# Nanobody substitutions against flagellar protein FliT

The target is the flagellar protein FliT from Gammaproteobacteria.

Target sequence: MTFTADGWAQRIKLLRLMSVEMLELAQAGGWDQVTEWEAKRRRLLEELFQQTPPAELAPALEEAARAALASDARLLELACEERDRLGDYLKSFGQGRRVRHAYQTF

Starting nanobody, numbered sequentially along the chain: QVQLVESGGGLVQAGGSLRLSCAASGSISSSLALGWYRQAPGKQRELVAAIFLERYLDYADSVKGRFTLSRDNAKNTVYLQMNSLKPEDTAVYYCNVYRGTPYWGQGTQVTVSS

Co-folded model of the target and the binder:
């Protein structure tokens, strides 16, 4: 499919805004929604990179792609922080239960 | 497939108002983009007003404060209220809905006379 110039501009803007939306959702703990938006953004990226953009819009596409990569890096940091928080909680909960159970078994 | 039919265009004197309507043949809920573009003779089609991801509102600088985008999801209709119209606003106005793929109306002519 060949896009018009305004069709390219619209998709580039959507790419940028999807990356912003995903980060806001992650910061609010909405990880299921992040996953849904990631799938939508992935489809848009596939469409955009199957074709050569108009020369006047190539820099904007490059910047939007870089912004998406930076957003993904930040999303990974937030996900790791959440995983570490849950892991610490589960360790103290699991260790406390395991210790209590061992004493009761003795 | 979504079909879009614009209405509300016409001839108006400078300083006047018009309200454009765009009736969609299907749901406009959860659209990635909804809005209006315009094309003046000899110019490229440009964004006038759009809402992206149901929350990010964008207006062209030349229309800020004069035009208001709105929608009615129950009626599958997008509106553009145009106030304080200027001759520079003369163009064909196109409705746009991005749902999986972008859909465009056939356009409605707005002519603003001095």
């Amino acid at each position: 499919m060949t896009f018009t110039a305004d069709g390219w501009a619209q998709r580039i803007k959507l790419l940028r805004l999807m990356s912003v939306e995903m980060l806001e959702l992650a910061q609010a703990g909405g990880w299921d929604q992040v996953t849904e938006w990631e799938a939508k953004r992935r489809r848009l990226l596939e469409e955009l990179f199957q074709q050569t953009p108009p020369a006047e819009l190539a820099p904007a596409l490059e910047e939007a792609a870089r912004a998406a990569l930076a957003s993904d890096a930040r999303l990974l940091e937030l996900a790791c922080e959440e995983r570490d928080r849950l892991g610490d909680y589960l360790k103290s909960f699991g260790q406390g239960r395991r210790v209590r159970h061992a004493y009761q078994t003795f | 497939q979504v079909q879009l039919v614009e209405s509300g265009g016409g001839l108006v004197q400078a300083g006047g108002s018009l309200r454009l309507s765009c009736a969609a043949s299907g749901s406009i809920s959860s659209s990635l983009a909804l809005g209006w573009y315009r094309q003046a003779p000899g110019k490229q089609r440009e964004l006038v007003a759009a809402i992206f991801l149901e929350r990010y509102l964008d207006y062209a600088d030349s229309v800020k404060g004069r035009f208001t985008l709105s929608r009615d999801n129950a009626k599958n209709t997008v509106y553009l209220q145009m106030n304080s119209l200027k001759p520079e606003d003369t163009a064909v106005y196109y409705c746009n809905v991005y749902r999986g793929t972008p859909y465009w109306g056939q356009g409605t002519q707005v002519t603003v006379s001095s």

Every structure and binding effect described here is computed rather than measured.

## Leucine 53 to phenylalanine, tyrosine 56 to isoleucine

What happens when the binder's CDR2 gains a ring at one position and loses one at another?

Result: The variant comes out far behind in the prediction, so the starting design remains the template, the best design so far. There, binder Leu53 nestles against target Leu17, Met18 and Trp37, while Tyr56 covers target Leu17 and hydrogen-bonds to Glu21. The variant has no reliable placement, leaving the responsible substitution unclear.

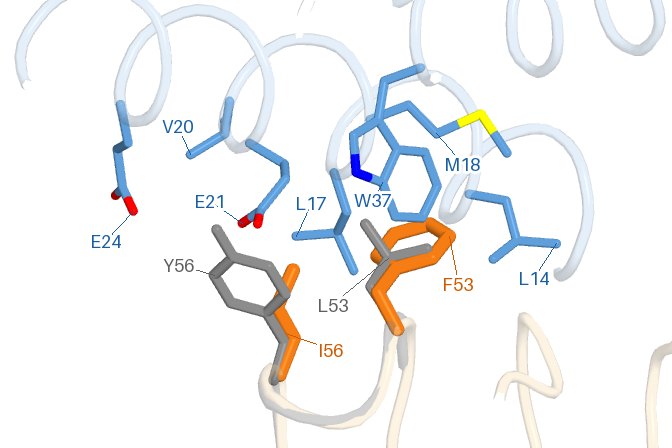
Leucine 53 to phenylalanine and tyrosine 56 to isoleucine, overlaid on the earlier pose near target Leu17, Met18 and Trp37, with old side chains gray, new ones orange and target residues blue. Dashes in these pictures mark polar contacts in a single prediction; only those that persist from model to model count as bonds in the text.

## Arginine 55 to glutamate, tyrosine 98 to lysine

How do a charge reversal in CDR2 and a new charge in CDR3 fare?

Result: The variant is predicted to bind far worse and is dropped. Binder Arg55 forms salt bridges with target Glu21 and Glu24, and Tyr98 lies against target Gln10, Arg11 and Leu14. No dependable pose emerges, but both replacements could face like charges.

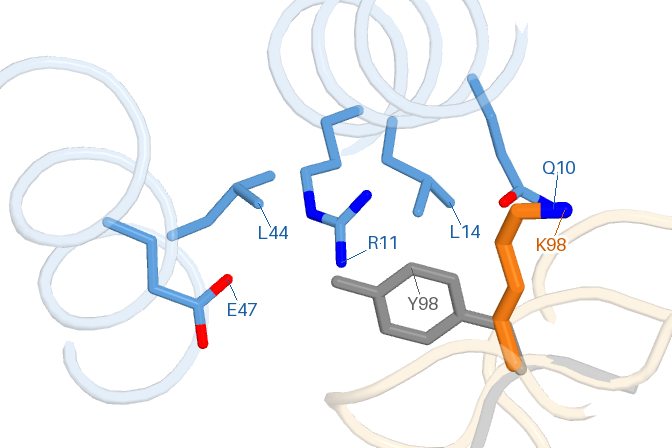
Tyrosine 98 to lysine, overlaid on the earlier pose near target Gln10, Arg11 and Leu14.

## Phenylalanine 52 to tryptophan, asparagine 96 to leucine

What do a larger CDR2 ring and a less polar CDR3 do?

Result: The prediction is about level, and the template stays. Binder Phe52 rests against target Lys13, Leu14 and Leu17, and Asn96 hydrogen-bonds to target Gln10. The variant docks differently, with Trp52 against target Arg83 and Leu96 grazing Leu86, so the tie says little about the original site.

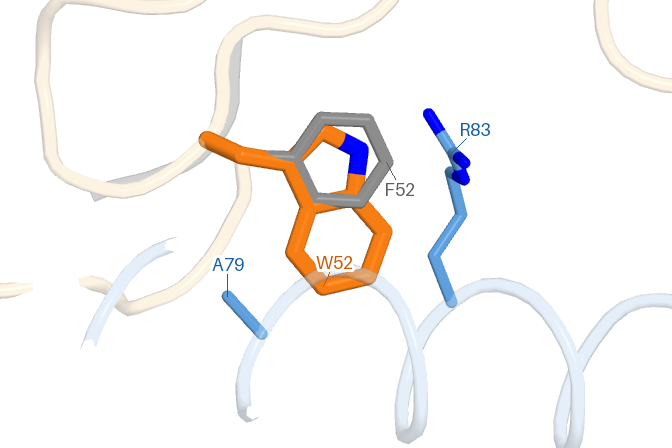
Phenylalanine 52 to tryptophan near target Ala79 and Arg83, with the old binder overlaid on the new pose.

## Tyrosine 56 to lysine, aspartate 58 to histidine, threonine 101 to isoleucine, proline 102 to arginine

How does added positive charge across CDR2 and CDR3 fare?

Result: The variant underperforms in silico, with no trustworthy pose, and is discarded. It gives up binder Tyr56's ring and Asp58's salt bridge with target Lys13. Binder Pro102 touches target Arg11, which might repel an arginine; Thr101 has no steady partner.

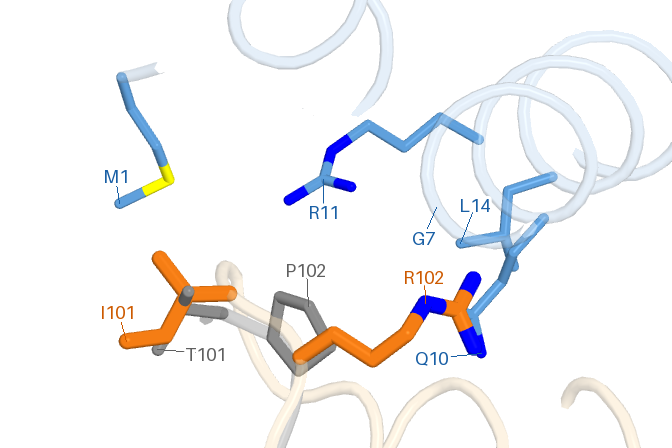
Proline 102 to arginine and threonine 101 to isoleucine, overlaid on the earlier pose near target Gln10 and Arg11.

## Leucine 32 to methionine, leucine 53 to methionine

What if flexible methionines replace leucines in CDR1 and CDR2?

Result: By the model, this variant is less likely to bind, so the template holds. Binder Leu32 meets target Leu14, Met18 and Trp37, sharing a hydrophobic patch with binder Leu53. Methionine is also hydrophobic, and without a credible pose the setback is unexplained.

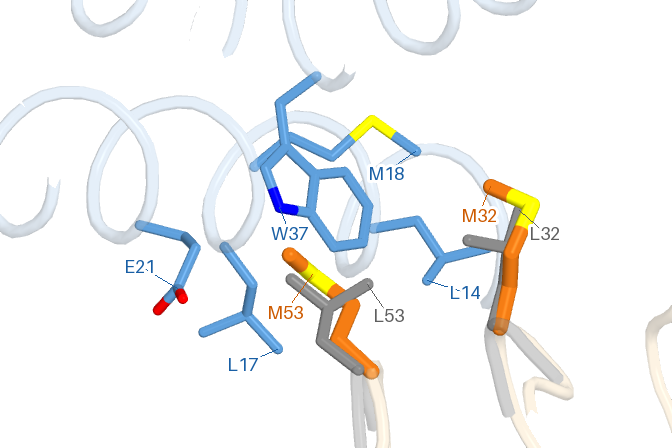
Leucines 32 and 53 to methionine near target Leu14, Met18 and Trp37.

## Leucine 53 to tyrosine, threonine 101 to aspartate

How does a CDR2 ring combine with a CDR3 acid?

Result: The variant ranks far worse in the prediction, cannot be placed reliably, and is dropped. Binder Thr101 has no steady contact to lose. With phenylalanine also faring badly, a ring at 53 may fit poorly against target Leu17, Met18 and Trp37, though neither is tested alone.

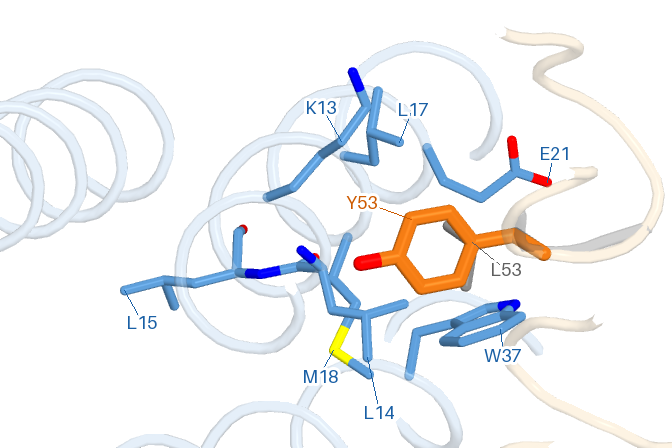
Leucine 53 to tyrosine, overlaid on the earlier pose near target Leu17, Met18 and Trp37.

## Leucine 32 to tyrosine, leucine 53 to asparagine

What if the same two leucines become more polar?

Result: Predicted binding is far worse, and the template stands. The pose is uncertain, but a hydroxyl-bearing ring and an amide plausibly suit the greasy surface around target Met18 and Trp37 less than the binder's leucines do.

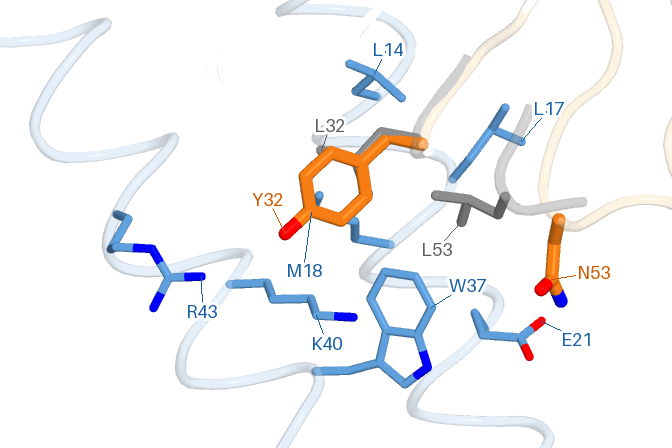
Leucine 32 to tyrosine and leucine 53 to asparagine, overlaid on the earlier pose near target Met18 and Trp37.

## Phenylalanine 52 to leucine, tyrosine 56 to phenylalanine

What comes of trimming two CDR2 aromatics?

Result: The variant underperforms by a wide margin in silico and is set aside. Binder Leu52 offers less surface to target Lys13, Leu14 and Leu17, and Phe56 lacks the hydroxyl for bonding to target Glu21. Either could matter; no firm pose settles it.

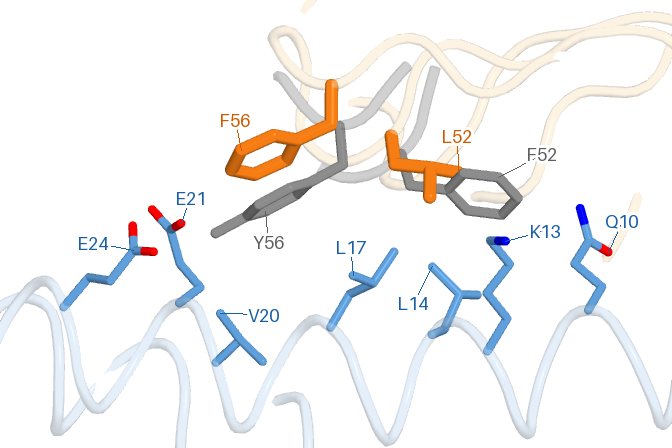
Tyrosine 56 to phenylalanine and phenylalanine 52 to leucine, overlaid on the earlier pose near target Leu17 and Glu21.

## Arginine 55 to asparagine, tyrosine 56 to phenylalanine

How does CDR2 respond to losing a charge and a hydroxyl?

Result: The model finds binding far less likely, with no convincing pose, and the template remains. The binder loses its means of forming salt bridges with target Glu21 and Glu24, along with Tyr56's hydrogen bond, probably leaving these acids poorly partnered.

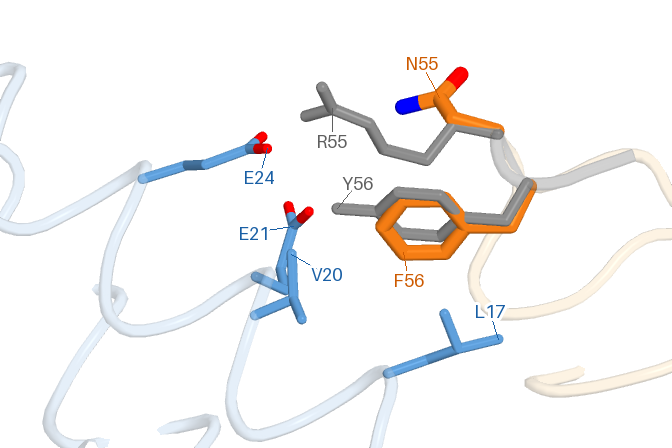
Tyrosine 56 to phenylalanine and arginine 55 to asparagine, overlaid on the earlier pose near target Glu21 and Glu24.

## Serine 29 to alanine, arginine 55 to lysine

What do two conservative substitutions in CDR1 and CDR2 do?

Result: The variant comes out far ahead in the prediction and becomes the template. Binder Lys55 keeps the salt bridges with target Glu21 and Glu24 and also lies against Glu21. Position 29 has no steady contact either way, so lysine is the likelier contributor, although it is not isolated.

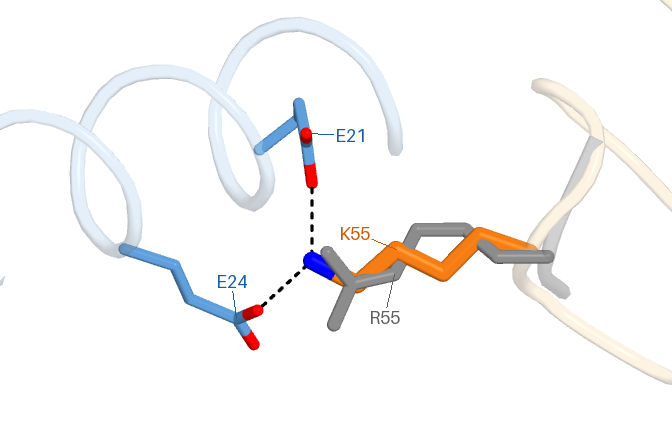
Arginine 55 to lysine beside target Glu21 and Glu24.

## Leucine 32 to proline, aspartate 58 to arginine

How do a CDR1 proline and a CDR2 charge reversal fare?

Result: The variant is predicted to bind far worse and is not kept. It docks differently: binder Pro32 meets target Phe49 instead of the Trp37 patch, and Arg58 pairs with target Glu46, close to the like-charged Arg43. Losing Asp58's salt bridge with target Lys13 may encourage the move.

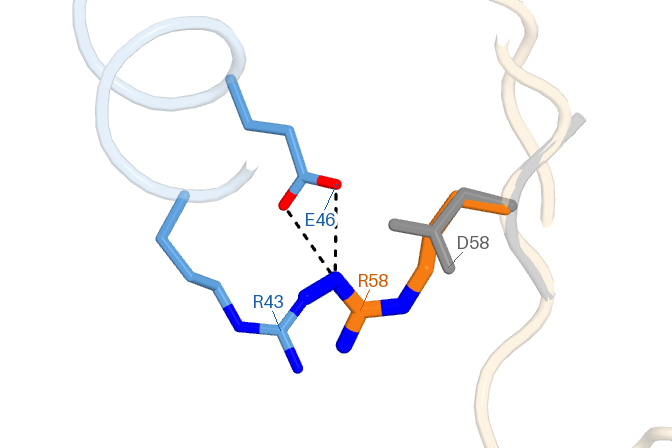
Aspartate 58 to arginine near target Arg43 and Glu46, with the old binder overlaid on the new pose.

## Alanine 33 to valine, arginine 99 to asparagine

What follows from enlarging a CDR1 residue and neutralizing one in CDR3?

Result: The variant outperforms the template in silico and replaces it. Where binder Ala33 only brushes target Gln10, Val33 presses against Gln10 and Leu14, perhaps filling spare space. The binder's framework Tyr37 gains a hydrogen bond to target Gln10. Position 99 has no steady contact before or after.

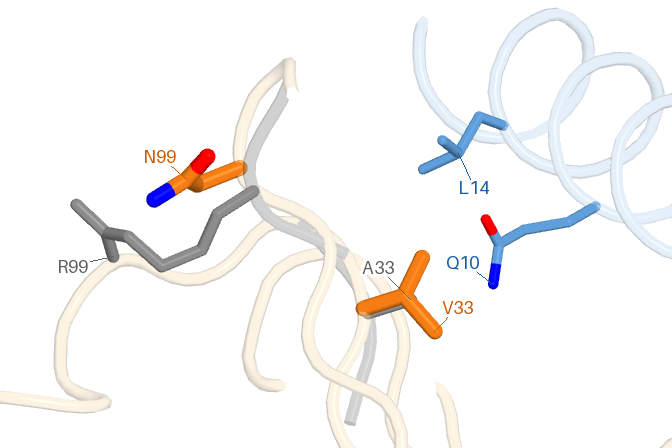
Alanine 33 to valine and arginine 99 to asparagine, with target Gln10 and Leu14.

## Phenylalanine 52 to tyrosine, leucine 53 to methionine, glycine 100 to phenylalanine, threonine 101 to glutamate

How do paired substitutions in CDR2 and CDR3 combine?

Result: The variant is predicted to bind better, and all four carry forward. Binder Tyr52 adds target Gln10 to its contacts, and Met53 adds target Leu14 and Glu21. Phe100 reaches target Lys40, Arg43 and Leu44, where glycine had no steady contact; their long carbon chains can support a ring. Binder Glu101 finds no lasting partner, and framework Arg45 loses its packing against target Asp6. Broader coverage probably helps, but no single substitution can be credited.

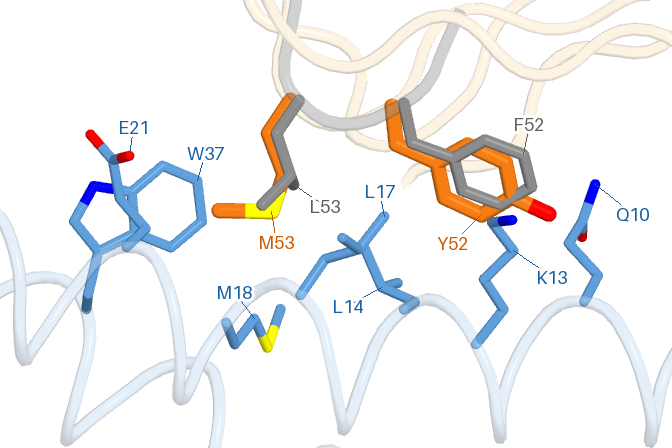
Leucine 53 to methionine and phenylalanine 52 to tyrosine near target Gln10, Leu14, Leu17 and Trp37.

## Leucine 32 to proline, tyrosine 56 to aspartate, tyrosine 98 to phenylalanine, phenylalanine 100 to tyrosine

What happens when all three CDRs change?

Result: The variant falls far behind in the prediction and is dropped. Binder Pro32 and Phe98 retain their predecessors' partners, but Asp56 loses target Glu21, possibly through repulsion, and Tyr100 loses target Leu44. Binder Val33, Arg45 and Tyr52 also shed contacts, despite a new backbone hydrogen bond between binder Ser30 and target Lys40.

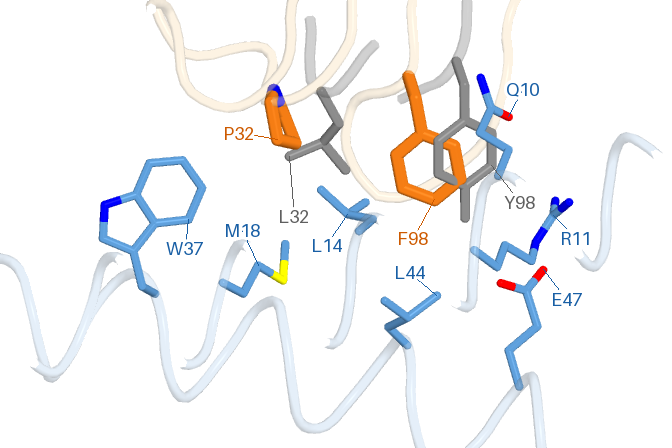
Leucine 32 to proline and tyrosine 98 to phenylalanine near target Arg11, Leu14, Met18 and Trp37.

## Methionine 53 to alanine, proline 102 to aspartate

How does a smaller CDR2 residue combine with another CDR3 acid?

Result: Predicted binding is about unchanged, so the template stays. Binder Ala53 keeps only target Trp37, while Asp102 forms a salt bridge with target Arg11, which proline merely skims in this template. Binder Glu54, Lys55 and Tyr56 add contacts, but Tyr37 loses its hydrogen bond to target Gln10. Gains and losses may cancel.

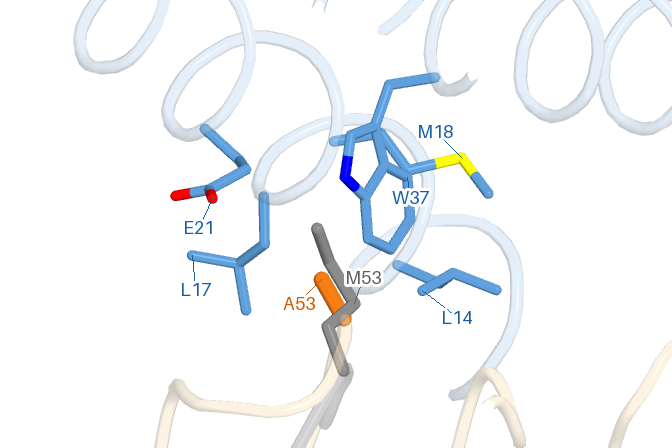
Methionine 53 to alanine near target Leu17, Met18 and Trp37.

## Tyrosine 56 to serine, phenylalanine 100 to tyrosine

What if CDR2 loses a ring while CDR3 gains a hydroxyl?

Result: The variant ranks worse in the prediction and is discarded. Binder Ser56 hardly reaches target Leu17 and loses Glu21. Tyr100 keeps phenylalanine's contacts and adds a hydrogen bond to target Lys40's backbone, so lost bulk at 56 seems the likelier cause.

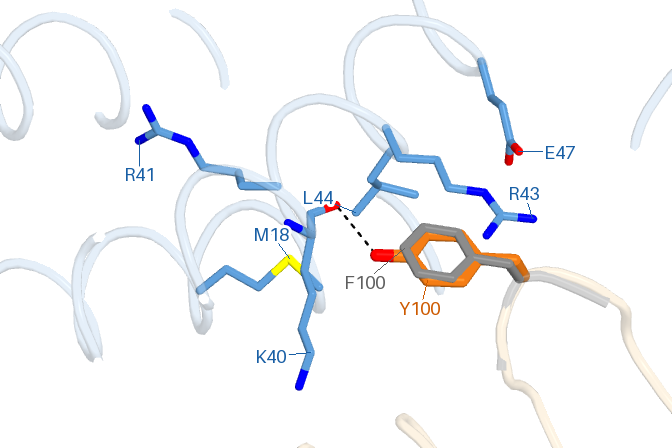
Phenylalanine 100 to tyrosine near target Lys40, Arg43 and Leu44.

## Tyrosine 56 to isoleucine, phenylalanine 100 to tryptophan

How do a branched CDR2 side chain and a larger CDR3 ring fare?

Result: The two designs are about even in silico, and the template is retained. Binder Ile56 cannot hydrogen-bond to target Glu21 but lies against it, Leu17 and Trp37. Trp100 extends to target Glu47, and Lys55 and Tyr98 add contacts, while binder Leu32 loses target Met18 and Trp37. Hydrophobic bulk at 56 apparently can suffice in this setting.

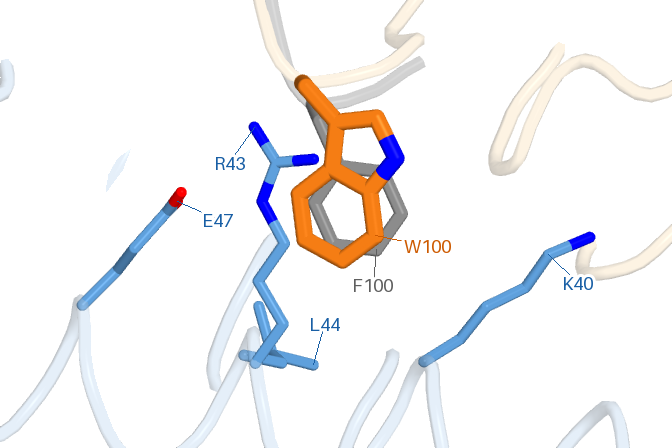
Phenylalanine 100 to tryptophan near target Lys40, Arg43, Leu44 and Glu47.

## Tyrosine 52 to proline, proline 102 to valine

What if CDR2 gains a proline and CDR3 loses one?

Result: By the model, the variant is far less likely to bind, and it is dropped. Binder Pro52 keeps only target Leu17, abandoning Gln10, Lys13 and Leu14, while Val102 still just skims target Arg11. Binder Tyr37 and Arg45 lose contacts with target Asp6, and Asn96 its bond to target Gln10, though Tyr98 gains one to target Glu47. Losing the ring probably unsettles this region.

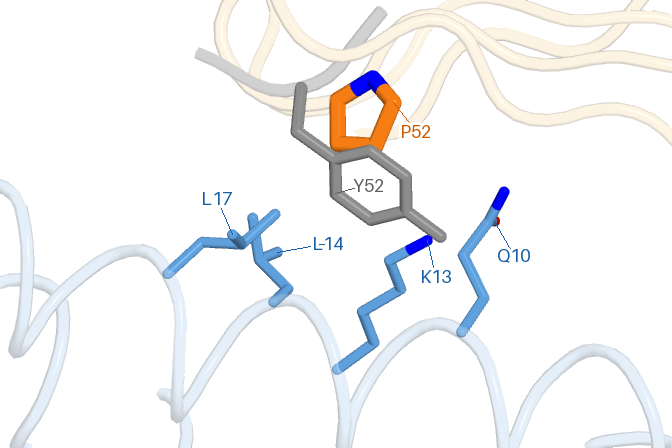
Tyrosine 52 to proline near target Gln10, Lys13, Leu14 and Leu17.

## What FliT wants from a binder

The best design carries Ala29, Val33, Tyr52, Met53, Lys55, Asn99, Phe100 and Glu101. It is predicted to bind far better than the start, with a confidently modelled interface.

Final sequence: QVQLVESGGGLVQAGGSLRLSCAASGSIASSLVLGWYRQAPGKQRELVAAIYMEKYLDYADSVKGRFTLSRDNAKNTVYLQMNSLKPEDTAVYYCNVYNFEPYWGQGTQVTVSS

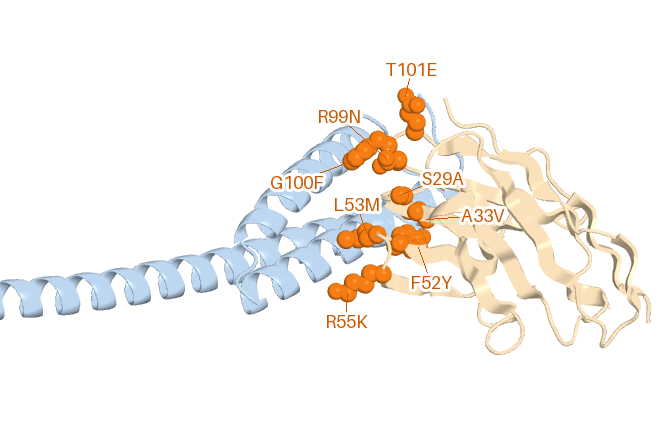
The final complex, with the target pale blue, the binder pale orange and side chains differing from the start as orange spheres.

The predictions favor hydrophobic cover for the helical face bearing target Leu14, Leu17, Met18 and Trp37: binder Leu32, Val33 and Met53, flanked by rings at 52 and 98. Binder position 56 appears to need bulk, with tyrosine also bonding to target Glu21. A ring at binder 100 extends the interface to target Lys40, Arg43 and Leu44.

Around this core, they favor complementary polar partners: binder Lys55 for target Glu21 and Glu24, Asp58 for target Lys13, Arg45 for target Asp6, and Tyr37 and Asn96 for target Gln10.

They disfavor removing or reversing the charges at binder 55 and 58, proline at 32 or 52, rings or asparagine at 53, and small, charged or phenylalanine side chains at 56. These cautions are inferences, since every variant combines substitutions.